# An antibody Fv against 6-carboxy-5,6,7,8-tetrahydropterin synthase

The binder covers a surface of loops and helices on Clostridium 6-carboxy-5,6,7,8-tetrahydropterin synthase, where nonpolar side chains sit alongside many charged ones. All structures and binding outcomes here are computed, not measured in a laboratory.

Target: MFTYEVIKKVKFDAAHFIPEYKGKCRNIHGHTWFVEAGVKGNKLENGMLFDFTILKKELKSICDEFDHKFLNELEEFKELAPTAENIGRVIYEKIEDKLDKGLELSFIKVFENPDSWVTVTKD

Starting Fv: VH: QVQLQQPGAELVKPGTSMKLSCKASGYPFTAAIMHWVKQRPGQGLEWIGMIYPAIGRAKYNENFKSKATLTVDKSSSTAYMQFSSLTSEDSAVYYCVRQEILFSIDDELKVYWGQGTTLTVSS VL: DIVLTQSPASLAVSLGQRATISCRASESVTHSRRNFMHWYQQKPGQPPKLLIFRASQLQSGIPVRFSGSGSRTDFTLTINPVEADDVATYYCHQDTVKSDTFGSGTKLEIK

The predicted pose of the binder on its target:
Amino acid sequence: MFTYEVIKKVKFDAAHFIPEYKGKCRNIHGHTWFVEAGVKGNKLENGMLFDFTILKKELKSICDEFDHKFLNELEEFKELAPTAENIGRVIYEKIEDKLDKGLELSFIKVFENPDSWVTVTKD
Amino acid sequence: QVQLQQPGAELVKPGTSMKLSCKASGYPFTAAIMHWVKQRPGQGLEWIGMIYPAIGRAKYNENFKSKATLTVDKSSSTAYMQFSSLTSEDSAVYYCVRQEILFSIDDELKVYWGQGTTLTVSS
Amino acid sequence: DIVLTQSPASLAVSLGQRATISCRASESVTHSRRNFMHWYQQKPGQPPKLLIFRASQLQSGIPVRFSGSGSRTDFTLTINPVEADDVATYYCHQDTVKSDTFGSGTKLEIK
Repeated sequence: MFTYEVIKKVKFDAAHFIPEYKGKCRNIHGHTWFVEAGVKGNKLENGMLFDFTILKKELKSICDEFDHKFLNELEEFKELAPTAENIGRVIYEKIEDKLDKGLELSFIKVFENPDSWVTVTKD
Repeated sequence: QVQLQQPGAELVKPGTSMKLSCKASGYPFTAAIMHWVKQRPGQGLEWIGMIYPAIGRAKYNENFKSKATLTVDKSSSTAYMQFSSLTSEDSAVYYCVRQEILFSIDDELKVYWGQGTTLTVSS
Repeated sequence: DIVLTQSPASLAVSLGQRATISCRASESVTHSRRNFMHWYQQKPGQPPKLLIFRASQLQSGIPVRFSGSGSRTDFTLTINPVEADDVATYYCHQDTVKSDTFGSGTKLEIK
């Protein structure tokens, strides 16, 4: 039995600051963020796990909402510090709400740079 | 314990400018957002604006952009609201309100109100 | 700005009965599974006191007879049963990034 996983990756450029924690205060700084979303399954229709354009469309739409923004001023982060962990959780929930109920998210990865990331899963 | 100290009353002449203070203690000053709210006698609440103390960045209600300027002094943990040219319409109670920035999306909202400054603008 | 229309403007309820206060937003205040809608109680000479946050979550220290419901544009504060200590003005409050606005208030009285 084979299992398949489709992964889509997008990027956005955004600034954020993380509020003071343990006496450190950080200024605004910008990142190029990379986000990967994975969908996993073992049933194919017409040789495909599902219509991959749905995942691409929704992931890109969410990342476009963040692109060229100061994340702290977005509704998602008005009350919540925009850490990579929290950004990942927010993106996970936004995609989960937009995808058809027949699609199951496997993970969201948020990259602060190409070599450093946080993976968000829901078990 | 969180405390927000505001002067109880201020009496000023029309046409002057002045600065209301809100001295914060019991929390890291830069780990929260400071809001300002106006309430005229016997009337409802009007949001004036907010400031991120860590970076000095403020946002304003459109109706107050020409009336109020929000600043902070990090060294004294004090937020300020400065009025331009006061009129009798500015007579009200002014509250400072601390909103904690959360590090977990599931945390309870934490909002603390000052006792308010009663500003009287009279000829 | 997101306009909050609160109804009724005043409400008289017998002790032990149910009070229901409505708040309608001109645009959705629901985003990322969270309702940016809150309820405050204000008594004369005091600052507002947070009762309900994110539409339905009870603030620590607030009696369970206060409850909130709703999503998107339509929200309700329920007080059941009403007690004498509940005489106050109640405000809905939305804090989305588009604007931060309050409803016009509902005065609750005991009849």

H: and L: mark the binder's heavy and light chains, each numbered sequentially; unprefixed residues are the target's. Each round modifies the reference, the best design so far.

## Round 1

Problem: The variant with H:A54->V, L:R33->L and L:R34->G binds better than the reference. Agree or disagree?

Solution: Disagree; predicted binding is far worse. In the reference, H:A54 touches F17, L:R33 forms salt bridges with E96 and D97, and L:R34 hydrogen-bonds to the E76 backbone. Removing two CDR-L1 arginines beside acidic residues may hurt, but the variant cannot be placed reliably.

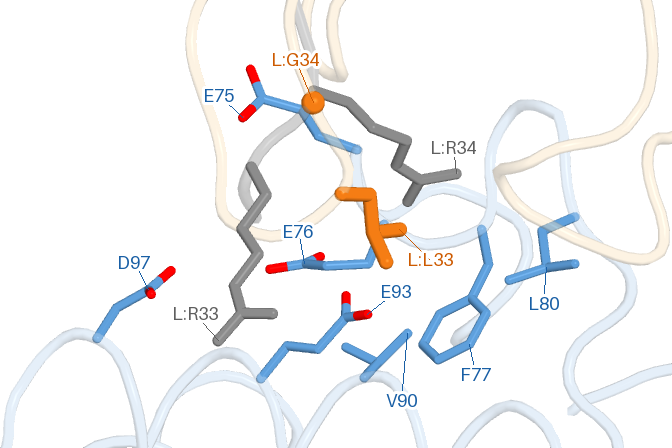
L:R33->L and L:R34->G overlaid on the reference pose, with old side chains gray, new ones orange, and target residues including E76, E93 and D97 blue. Throughout, dashed lines are the polar contacts of just the one model drawn; the text follows the consensus of the predictions, so the two can differ.

## Round 2

Problem: Where does the variant with H:I105->A, L:S32->H and L:R34->Q land relative to the reference?

Solution: On par, by prediction, so the reference stands. Histidine fills out a marginal contact and hydrogen-bonds to E93. Losses may offset this: H:A105 no longer reaches R89, and L:Q34 drops the E76 bond.

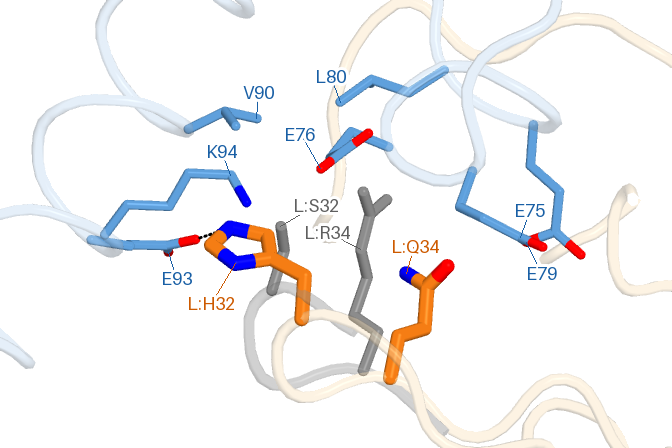
L:S32->H and L:R34->Q with E76, V90, E93 and K94.

## Round 3

Problem: Predict the consequence of H:S104->G, L:S32->T and L:D95->T for target engagement.

Solution: Probably stronger engagement, and all three swaps carry forward. L:T32 hydrogen-bonds to K94, which serine only grazes. In CDR-L3, L:T95 bonds to K78 through its backbone and removes a negative charge near E79, plausibly easing repulsion. H:G104, like serine, hardly meets L80.

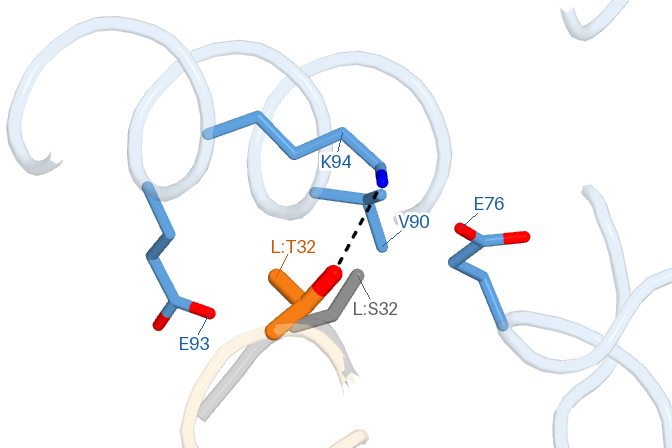
L:S32->T with E76, V90, E93 and K94.

## Round 4

Problem: Is the effect of H:A31->L and H:F103->D on affinity positive, negative, or null?

Solution: Strongly negative, as modelled. In the reference, H:A31 brushes P19, while the H:F103 ring in CDR-H3 rests on P19 and A81. The variant has no dependable structure, so contacts cannot explain the drop.

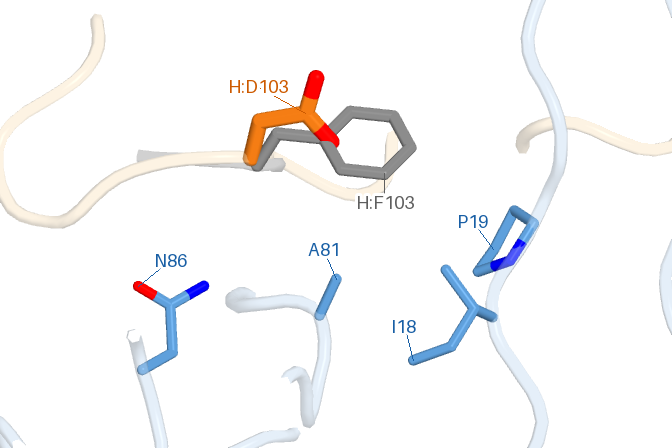
H:F103->D with I18, P19, A81 and N86.

## Round 5

Problem: H:I101->L with L:T95->Q makes a better binder. Agree or disagree?

Solution: Disagree; it is predicted to bind worse. The differently branched leucine keeps P19 but trades nonpolar A81 for charged E79, perhaps a poorer match. L:Q95 touches K78 without the earlier backbone bond, and CDR-H2 loses some packing against F17 and F70.

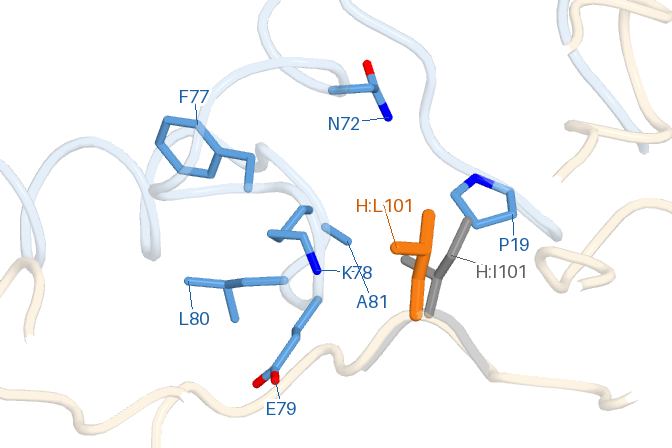
H:I101->L with P19, E79 and A81.

## Round 6

Problem: Where do H:A31->L and L:T95->K place the design relative to the reference?

Solution: Above it in predicted binding, and both are kept. In CDR-H1, the larger leucine reaches across P19, E20 and Y21. L:K95 retains the K78 backbone bond and adds a salt bridge to E79, attracting a residue that the original aspartate would repel. Either swap could supply the gain.

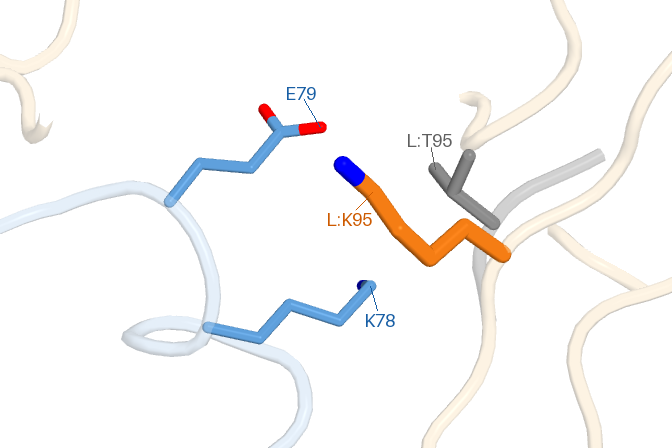
L:T95->K with K78 and E79.

## Round 7

Problem: Predict how H:R57->Y, L:H31->S and L:V97->S affect engagement.

Solution: Expect stronger engagement; this becomes the reference. In CDR-H2, tyrosine exchanges the E73 salt bridge for a hydrogen bond and lays its ring against I28 and F70. L:S31 adds hydrogen bonds to E76 and K94, and L:S97 adds one to E75. Hydroxyls appear to suit this charged surface, though no swap is tested alone.

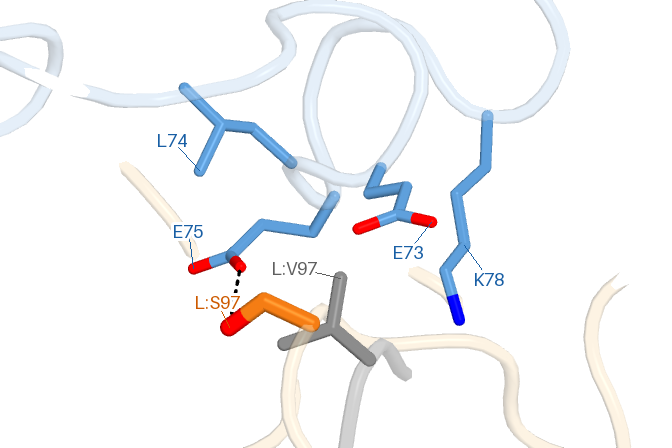
L:V97->S with E73, L74, E75 and K78.

## Round 8

Problem: Do H:F103->D, H:G104->S and L:T32->S have a positive, negative, or null effect on affinity?

Solution: Roughly null, as computed, so none is adopted. H:D103 gives up P19 and A81 but keeps its backbone bond to N86. H:S104 stays peripheral, and L:S32 hydrogen-bonds to D97 instead of K94. Both round 4 swaps have now appeared without a net penalty, so their effects seem to depend on context.

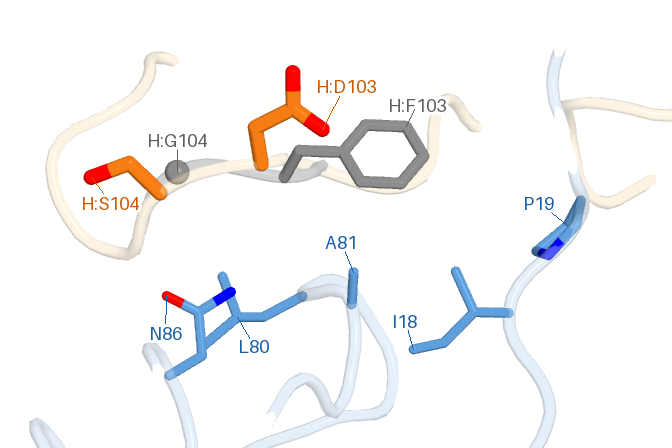
H:F103->D and H:G104->S with P19, L80, A81 and N86.

## Round 9

Problem: The variant with H:Q99->K, L:T32->E and L:T96->W outbinds the reference. Agree or disagree?

Solution: Disagree; modelled binding is much weaker. H:K99 pairs with E79, L:E32 pairs with K94, and L:W96 leans on E75 and E76. However, the hydrogen bonds from H:Q99 and L:T96 to K78 disappear, and H:Y57 leaves I28. New salt bridges apparently cannot repay a disturbed fit.

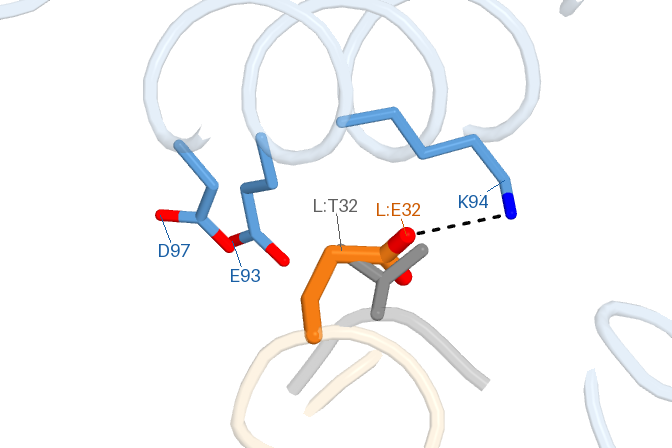
L:T32->E with E93, K94 and D97.

## Round 10

Problem: Where does the variant with H:Q99->N, L:T32->G and L:K95->T land?

Solution: Far below the reference in predicted binding. Asparagine, one carbon shorter, loses glutamine's hold on K78 and E79. Glycine forfeits the K94 hydrogen bond, and threonine the E79 salt bridge. These losses may add up.

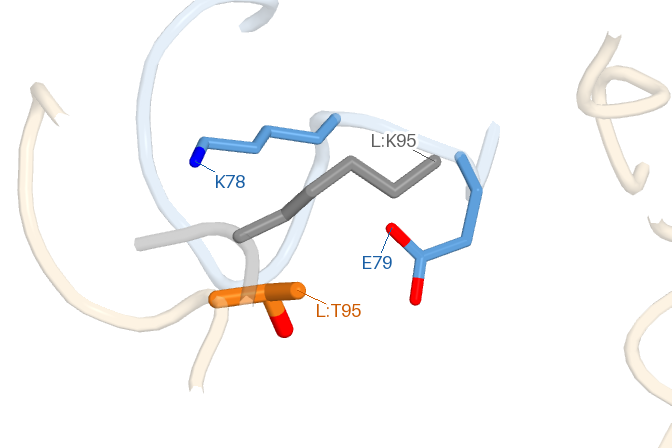
L:K95->T with K78 and E79.

## Round 11

Problem: Predict the consequence of H:D106->Y and L:S97->Y for engagement.

Solution: Probably weaker engagement. H:Y106 hydrogen-bonds to R89 but cannot replace aspartate's salt bridge. L:Y97 reaches K69 but loses serine's side-chain bond to E75. The added aromatic packing seems a poor exchange for these polar pairings.

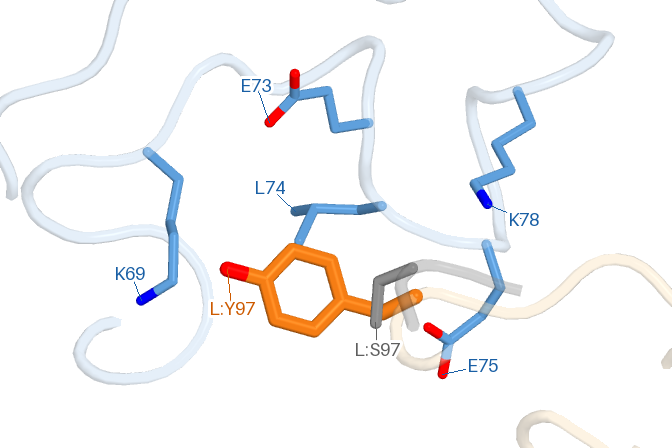
L:S97->Y with K69, L74 and E75.

## Round 12

Problem: Is the effect of H:T30->W, L:R33->N and L:F36->K on affinity positive, negative, or null?

Solution: The prediction is sharply negative. Tryptophan gains a bond to the E20 backbone, but L:N33 replaces salt bridges to E96 and D97 with a hydrogen bond to D97. L:K36 loses the ring's packing against E75 and E76. As in round 1, losing L:R33 is a suspect, though never isolated.

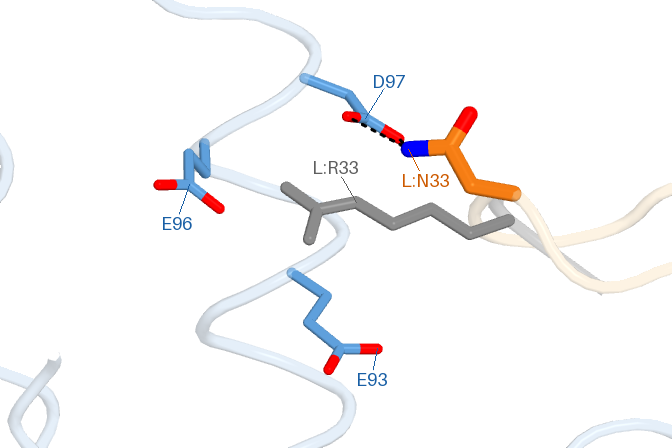
L:R33->N with E93, E96 and D97.

## Round 13

Problem: H:I55->M, H:D106->A and L:S31->R improve on the reference. Agree or disagree?

Solution: Disagree; computed binding is worse. Methionine covers F17 and I28 as isoleucine does. L:R31 gains a salt bridge to E75 but surrenders the bonds to E76 and K94, and H:A106 lets go of R89. That echoes round 11, suggesting the aspartate's charge matters.

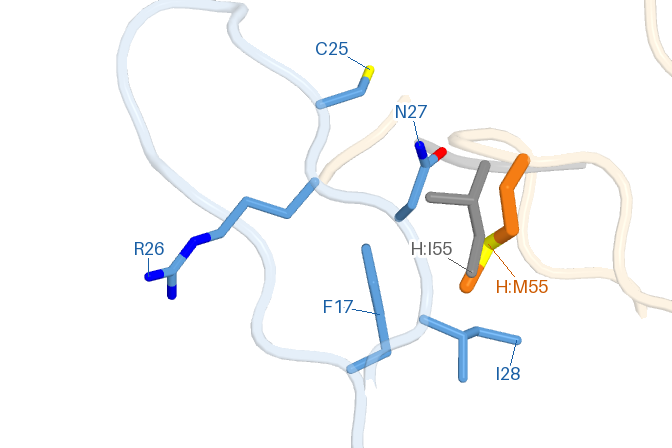
H:I55->M with F17, C25 and I28.

## Round 14

Problem: Where do H:G104->S and H:L109->R leave the design relative to the reference?

Solution: About level in predicted binding, so neither is kept. H:S104 only skims L80 and N86. Arginine adds a salt bridge to leucine's contact with E79, but the hydrogen bonds from L:H38 to E79 and H:Q99 to K78 vanish, possibly cancelling the benefit.

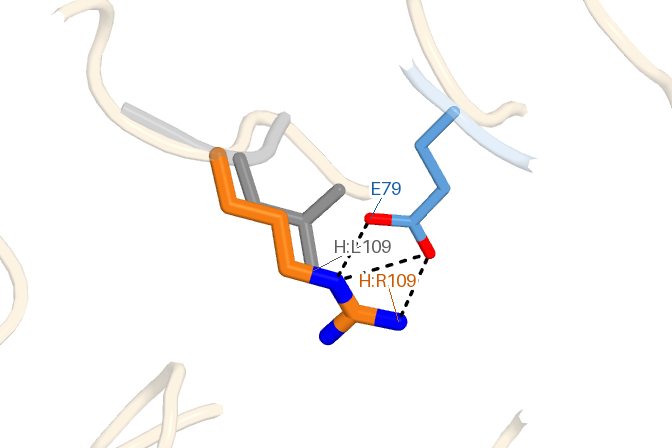
H:L109->R with E79.

## Round 15

Problem: Predict what H:L109->R and L:K95->T do to engagement.

Solution: Probably little change, and the reference stays. Threonine gives up lysine's salt bridge to E79, while arginine forms one where leucine cannot. The positive partner for E79 can apparently come from either chain.

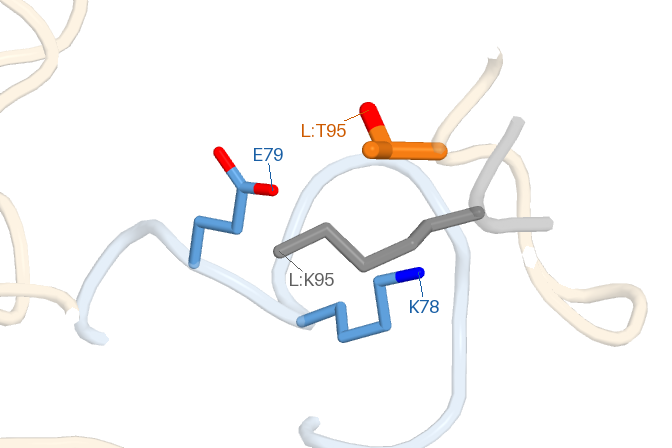
L:K95->T with K78 and E79.

## What this target wants

The best design is the round 7 variant, predicted to bind far better than the start. It carries H:A31->L, H:R57->Y, H:S104->G, L:H31->S, L:S32->T, L:D95->K and L:V97->S.

Final Fv: VH: QVQLQQPGAELVKPGTSMKLSCKASGYPFTLAIMHWVKQRPGQGLEWIGMIYPAIGYAKYNENFKSKATLTVDKSSSTAYMQFSSLTSEDSAVYYCVRQEILFGIDDELKVYWGQGTTLTVSS VL: DIVLTQSPASLAVSLGQRATISCRASESVTSTRRNFMHWYQQKPGQPPKLLIFRASQLQSGIPVRFSGSGSRTDFTLTINPVEADDVATYYCHQKTSKSDTFGSGTKLEIK

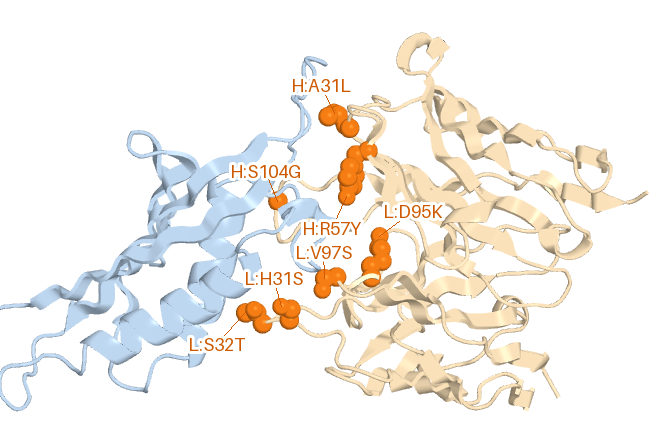
The final complex, with the target pale blue, the binder pale orange, and side chains that differ from the start as orange spheres.

Because swaps come in groups, preferences at single positions are inferences. The predictions favor nonpolar packing from the heavy chain: H:L31 and H:I101 on P19, H:Y52 and H:I55 on F17, and H:Y57 on I28 and F70. H:L102 anchors CDR-H3 through backbone bonds to E79 and A81.

On the charged surface, they favor complementary partners: L:R33 for E96 and D97, L:R54 and L:K95 for E79, and H:D106 for R89. Small hydroxyl side chains at L:S31, L:T32 and L:S97 suit E75, E76 and K94, while H:Q99 has the length to reach the K78 backbone.

The predictions argue against an acid beside E79, stripping the charge from L:R33 or H:D106, losing the L:F36 ring, and adding bulk at L:S31, L:T96 or L:S97. They give no net reward for extra salt bridges that cost existing hydrogen bonds.